Client: The target is N-alpha-acetyltransferase 30 from Giardia: MSVIEEHEGIVYRYYRDEADLRTVQNLFARELSEPYQIWTYRYFVEPWPTLTIFAESNEEIVGCCMANIETRSKSAKLDGVAKNPGVSHTDAASTYKRGYIGMISVIDAYKRRRIGQRLYMLVLKEMRNFGVTVISLETESDNIGALLFYESLGFRKMRLFSNYYMNGKNAYRMMKWLAPNID

The starting minibinder is: VLEALKKALEALKNSEDGEAKELRRALTYLIKRFEKHGDDDDDDVGARLFRLANFMAREARRVLERLRAESR

Predicted starting complex, target first:
């Protein structure tokens, strides 16, 4: 019903219902920089249910990638148009879709099996089907493992936010462009 | 939208309903996030907080309407 694929004994599937969100909340509460409330998970899945994908072993969730899509305005052209405030660039023809990854997490016992990478790739495929051209996320600036993971997927550090998390830690905005022919 | 979140939190303050309790915790965190990042970069961080805040305000109204109906 919701199964996407099976790979090396791990089943990958779409979000199904509220029980999935309760399981993820309990299972990954200690793995996020800030624990998500159930309402944050609901916020992600309500408009984009196919962008939340789980990895299961023996019918138990061992990993999750949760994402959404944001419609963004394109920047004004730099050739002086930005100096002309009377020109509108906010219509639908001047927007693009940005994917946003809220979390990718795998429980410790399963971390060395490339499950996070596969979850990402499955969600990326769904994002491309919706016309996403760029993906962004934030991660702790001192979490070397996460930084290396996202860099291996082609993400680049774009911006440092100081004091971003409630515990005072900094974050990098990391981004990956899916449309390579833009100067 | 911060005022709407604070009003919702106050309206739910004394409820013993399980969903209302969870919602108060979520609203408290979101208000703190908003107060910390309210003057942040309005490109991404601020916009995302506003979208989450609007979702939470809608959900709080739904819960309050349910509770009001059940107390009749």

Consultant: Every structure and outcome here is a computed prediction, with no laboratory measurement behind it.

Client: The first trial puts methionine in place of the binder's Leu23, in helix 2, and serine in place of Arg51, in helix 3. Leu23 touches the target's Trp39; Arg51 meets its Tyr43 and Glu70. What happens?

Consultant: Predicted affinity increases, making this the running best. Met23 still touches Trp39, while Ser51 gives up a salt bridge to Glu70 and hydrogen-bonds to Tyr43. A small polar side chain may fit better there, but either change could be responsible.

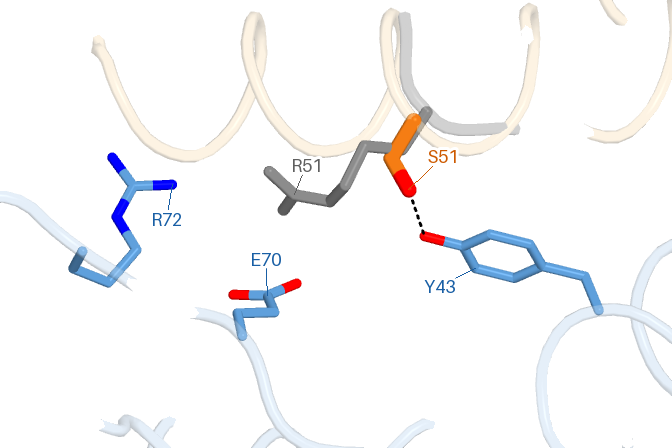
Serine in place of Arg51 near Tyr43 and Glu70, with the old side chain gray, the new one orange and target residues blue. In every panel, a dashed line is a polar contact in that particular model; a bond that most other predictions lack is treated as absent in the text.

Client: In helix 3, what about phenylalanine in place of Arg58 and arginine in place of Glu59? Arg58 pairs with the target's Glu46; Glu59 lies against Trp39, near that same acid.

Consultant: The design is predicted to bind much more weakly. Arg59 takes over the salt bridge, and Phe58 finds no lasting partner. Apparently, moving the charge along by one position does not compensate.

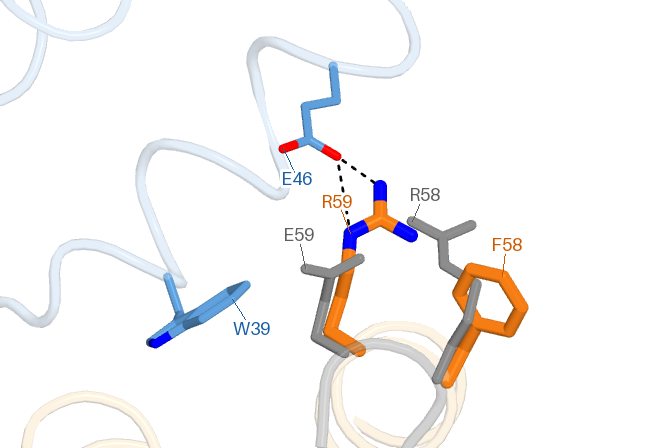
Phenylalanine in place of Arg58 and arginine in place of Glu59, with Trp39 and Glu46.

Client: And glutamine in place of Asp44 with tyrosine in place of Val63, in the same helix? Asp44 pairs with the target's Arg72, Arg98 and Arg173; Val63 grazes Trp39.

Consultant: Predicted affinity decreases. Gln44 hydrogen-bonds to Arg98 and Ser136, while Tyr63 makes no stable contact. A neutral amide probably suits this arginine cluster less than an acid does.

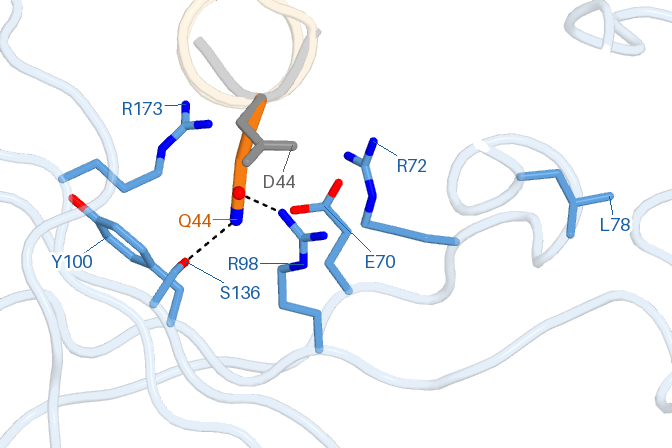
Glutamine in place of Asp44, among Arg72, Arg98, Ser136 and Arg173.

Client: Suppose we put arginine in place of Glu19, in helix 2, and aspartate in place of Glu59. Both glutamates rest on the target's Trp39.

Consultant: That is predicted to be very harmful. Both still reach Trp39, Asp59 with a hydrogen bond, but Arg19 sits near the target's Arg42. Repulsion may contribute, as may the shorter side chain at 59.

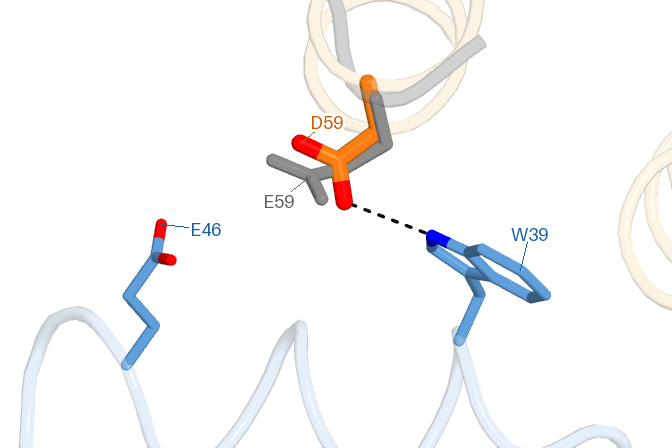
Aspartate in place of Glu59, with Trp39 and Glu46.

Client: How about methionine in place of Glu22, in helix 2, and isoleucine in place of Arg62, in helix 3? Glu22 pairs with the target's Arg22; Arg62 only brushes Trp39.

Consultant: This version is predicted to bind worse. Met22 settles against Trp39, and Ile62 has no consistent partner. The lost salt bridge is a plausible cause.

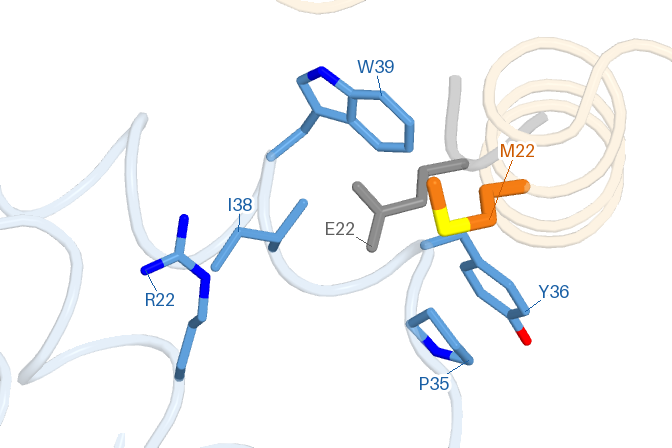
Methionine in place of Glu22, near the target's Arg22 and Trp39.

Client: What of leucine back in place of Met23, against the target's Trp39, with tyrosine in place of Asp40, a loop residue paired with its Arg159?

Consultant: Predicted affinity holds about level, so neither is kept. Leu23 retains the contact. Tyr40 lies against Phe161 and Tyr164 and hydrogen-bonds to the nearby target backbone, perhaps offsetting the lost salt bridge.

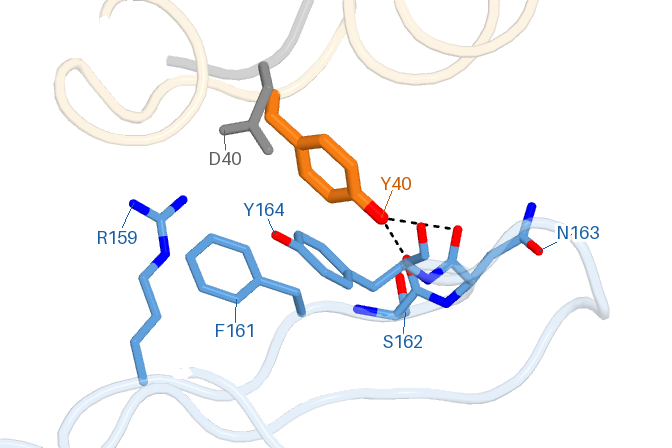
Tyrosine in place of Asp40, with Arg159, Phe161 and Tyr164.

Client: In helix 3, take methionine in place of Arg48 and proline in place of Ser51. Arg48 pairs with the target's Glu70 and Glu138 and touches Tyr100; Ser51 hydrogen-bonds to Tyr43.

Consultant: The pair is predicted to be harmful. Met48 touches Tyr164 instead, Pro51 meets Tyr43 without the hydrogen bond, and the binder's Asp42 loses contacts with Arg159 and Arg173. Lost charge pairing could explain it, as could proline straining the helix.

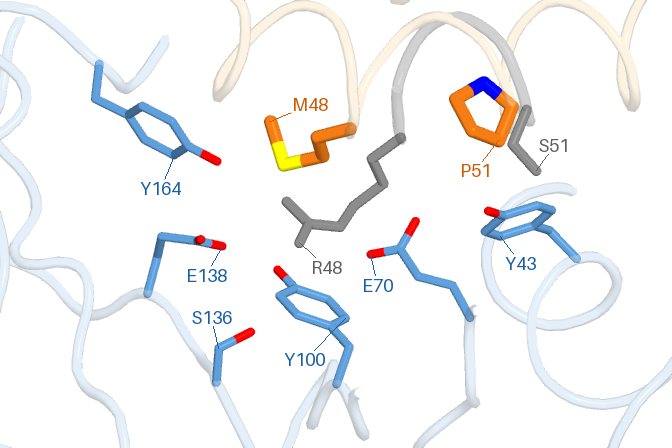
Methionine in place of Arg48 and proline in place of Ser51, with Tyr43, Glu70, Glu138 and Tyr164.

Client: What about lysine in place of Arg33, in helix 2, and phenylalanine in place of Met56, in helix 3? Arg33 skims the target's Tyr164 and Met166; Met56 touches Trp39.

Consultant: This design is predicted to bind more tightly and becomes the running best. Lys33 pairs with Glu34, hydrogen-bonds to Tyr164's backbone and touches Met166. Phe56 covers Trp39 and Thr40. Either closer fit could account for the gain.

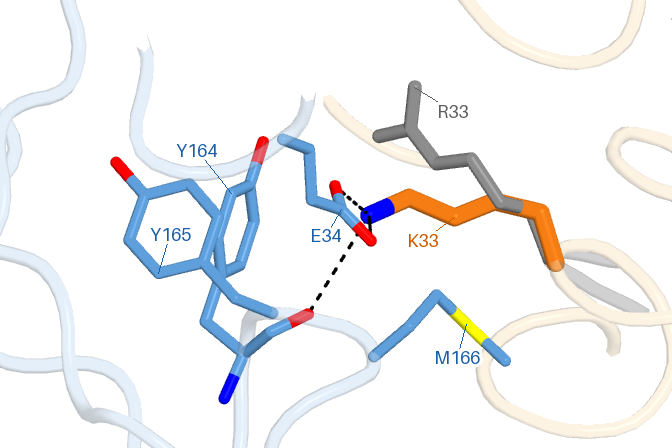
Lysine in place of Arg33, with Glu34, Tyr164 and Met166.

Client: Then aspartate in place of Glu22, now touching the target's Arg22 and Ile38, with leucine in place of Phe56, on Trp39 and Thr40?

Consultant: They are predicted to be harmless but no help, and are not kept. Asp22 preserves both contacts, while Leu56 touches only Trp39. Either acid seems to serve at 22, and the Thr40 contact looks dispensable.

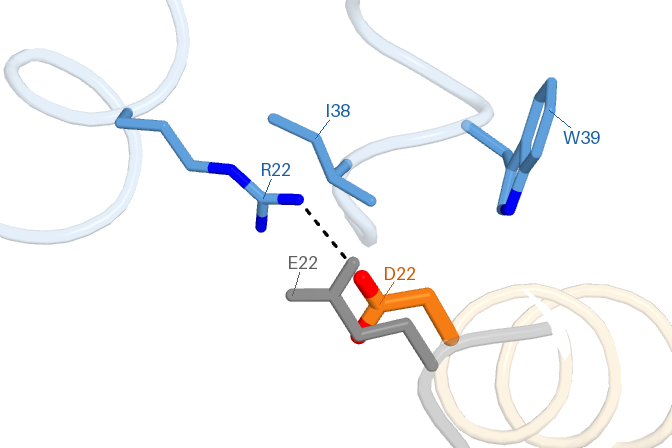
Aspartate in place of Glu22, with the target's Arg22, Ile38 and Trp39.

Client: Consider arginine in place of Gly18, in helix 2, and lysine in place of Gly46, in helix 3. Neither glycine has a regular target contact.

Consultant: They are predicted to be helpful, and both join the running best. The contacts do not explain it: Arg18 is near the target's like-charged Arg22, and Lys46 has no steady partner. Replacing flexible glycines may stabilize the helices.

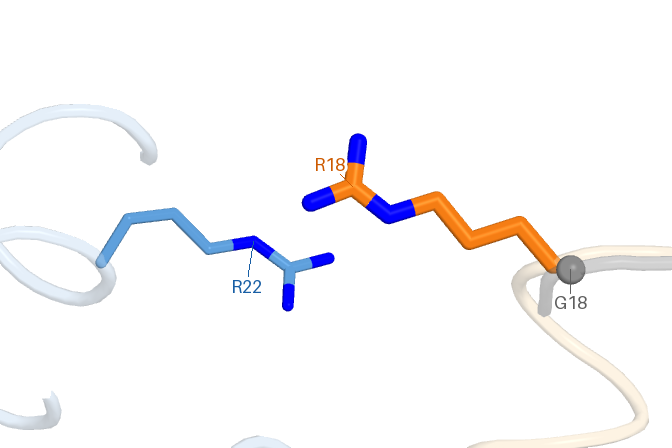
Arginine in place of Gly18, near the target's Arg22.

Client: And isoleucine in place of Val45 with glutamine in place of Glu59, both in helix 3? They touch the target's Phe161 and Trp39, respectively.

Consultant: Predicted affinity barely moves, so the running best stands. Ile45 also reaches Tyr164, and Gln59 stays on Trp39 without putting a like charge near Glu46. Position 59 apparently need not be charged.

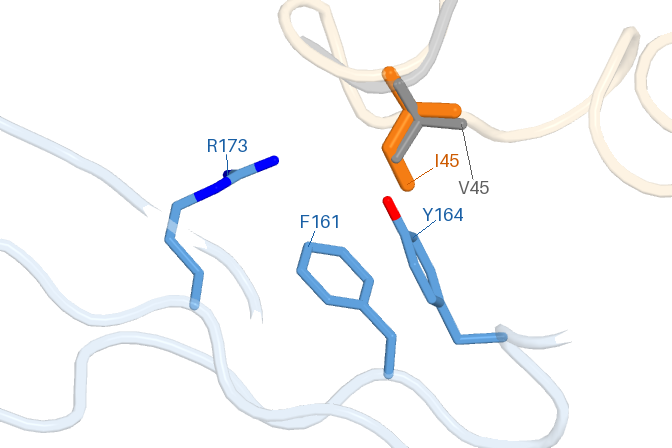
Isoleucine in place of Val45, with Phe161 and Tyr164.

Client: What about leucine in place of Arg25, in helix 2, and tyrosine in place of Phe55, in helix 3? Arg25 grazes the target's Gln37; Phe55 rests on its Arg42 and Tyr43.

Consultant: The design is predicted to bind about as well, and neither is adopted. Leu25 stays peripheral. Tyr55 keeps the ring's contacts and adds a hydrogen bond to Glu46, so the ring probably matters more than the hydroxyl.

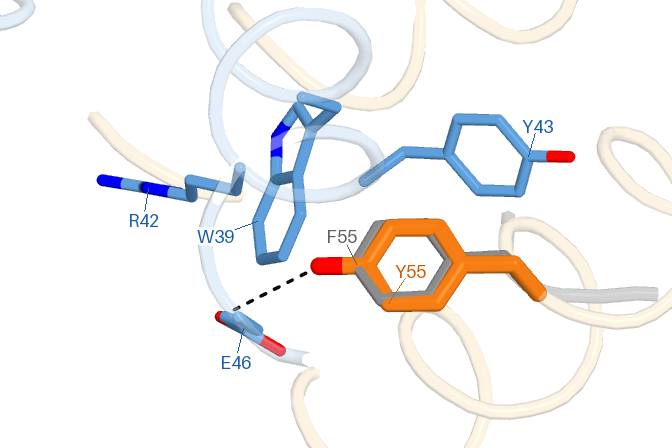
Tyrosine in place of Phe55, with Arg42, Tyr43 and Glu46.

Client: Suppose we put lysine in place of Phe55 and glutamine in place of Asp42, a loop residue that touches the target's Phe161 and pairs with Arg159 and Arg173.

Consultant: Predicted affinity decreases sharply. Gln42 hardly reaches Arg159, Lys55 keeps only Tyr43, and the binder's Asp44 and Val45 lose contacts too. Removing the acid and the ring likely loosens two patches together.

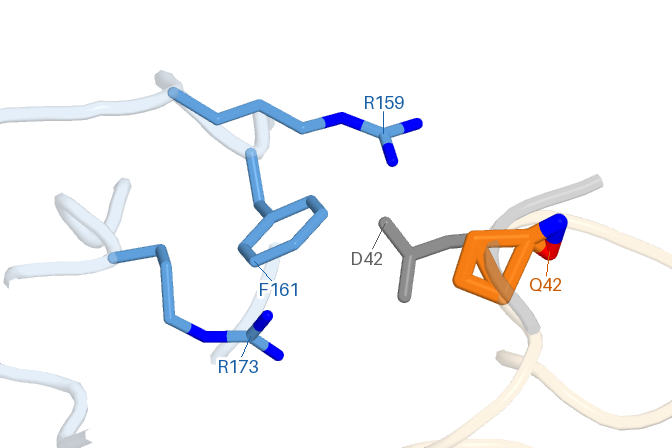
Glutamine in place of Asp42, with Arg159, Phe161 and Arg173.

Client: And isoleucine in place of Asp42, with lysine in place of Tyr29? That helix 2 tyrosine hydrogen-bonds to the target's Glu34.

Consultant: This is predicted to bind far worse, with no reliable pose from which to read contacts. Losing the acid beside the target's arginines may again matter, though the tyrosine could too.

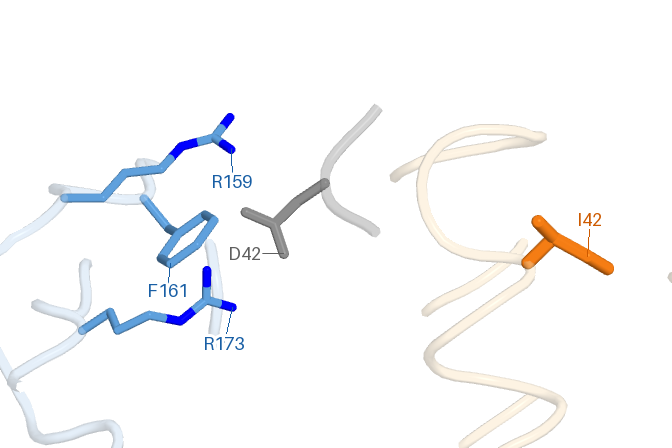
Isoleucine in place of Asp42, overlaid on the earlier design's pose, with Arg159, Phe161 and Arg173.

Client: What of phenylalanine in place of Glu19 and leucine in place of Glu59, both on the target's Trp39?

Consultant: They are predicted to be very harmful, and the pose is too uncertain to interpret. These positions may need polar ends, given the target's charged Arg42 and Glu46 nearby, but their effects cannot be separated.

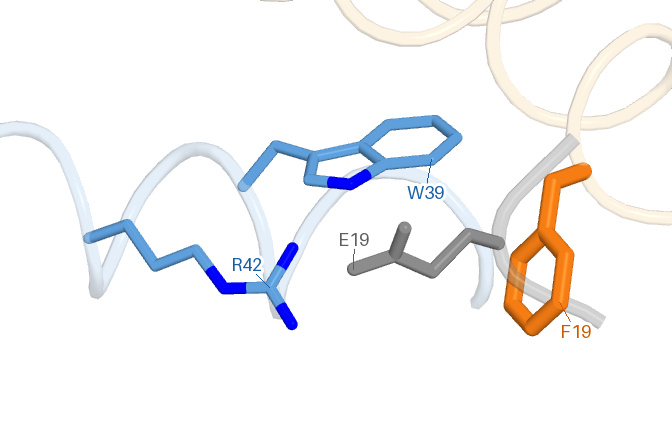
Phenylalanine in place of Glu19, with Trp39 and Arg42.

Client: How about asparagine in place of Phe55 and serine in place of Ala26, which touches the target's Gln37 and Trp39 from helix 2?

Consultant: The design is predicted to bind much more weakly. Ser26 retains both contacts, but Asn55, like lysine, loses the one with Arg42. That points toward the missing ring, without ruling out the serine.

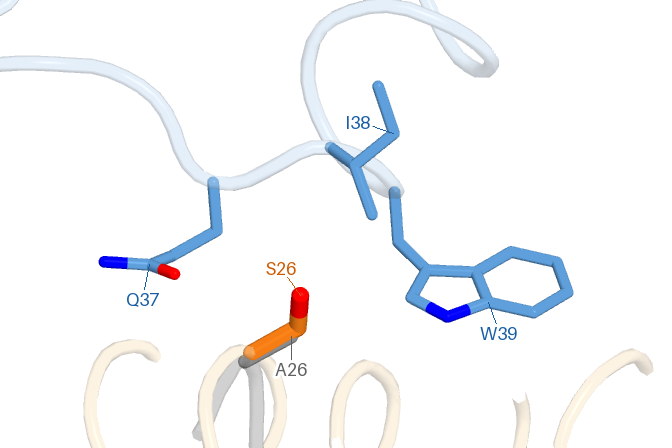
Serine in place of Ala26, with Gln37, Ile38 and Trp39.

Client: Which design comes out best overall?

Consultant: The one carrying Arg18, Met23, Lys33, Lys46, Ser51 and Phe56. It is predicted to bind far more tightly than the start, with a confidently modelled interface: VLEALKKALEALKNSEDREAKEMRRALTYLIKKFEKHGDDDDDDVKARLFSLANFFAREARRVLERLRAESR

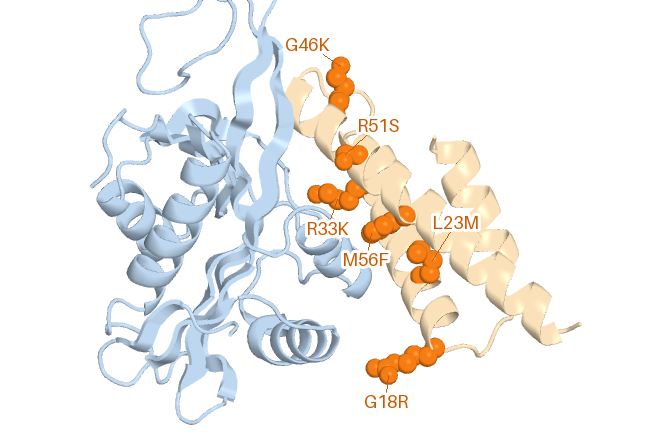
The final complex, with the target pale blue, the binder pale orange and side chains that differ from the start as orange spheres.

Client: So what does this target want from a binder?

Consultant: Changes came in pairs, so each preference is an inference. The predictions favor nonpolar side chains at binder positions 23, 26 and 56 around the target's Trp39, and an aromatic ring at 55 against its Arg42 and Tyr43. They favor acids at 22, 42 and 44 facing target arginines, and arginines at 48 and 58 facing target glutamates. Glutamate suits 19, and glutamate or glutamine suits 59. Tyr29, Lys33 and Ser51 provide polar contacts worth keeping.

They argue against neutralizing those salt bridges, removing the ring at 55, making both 19 and 59 hydrophobic, and probably leaving glycine or proline within the helices.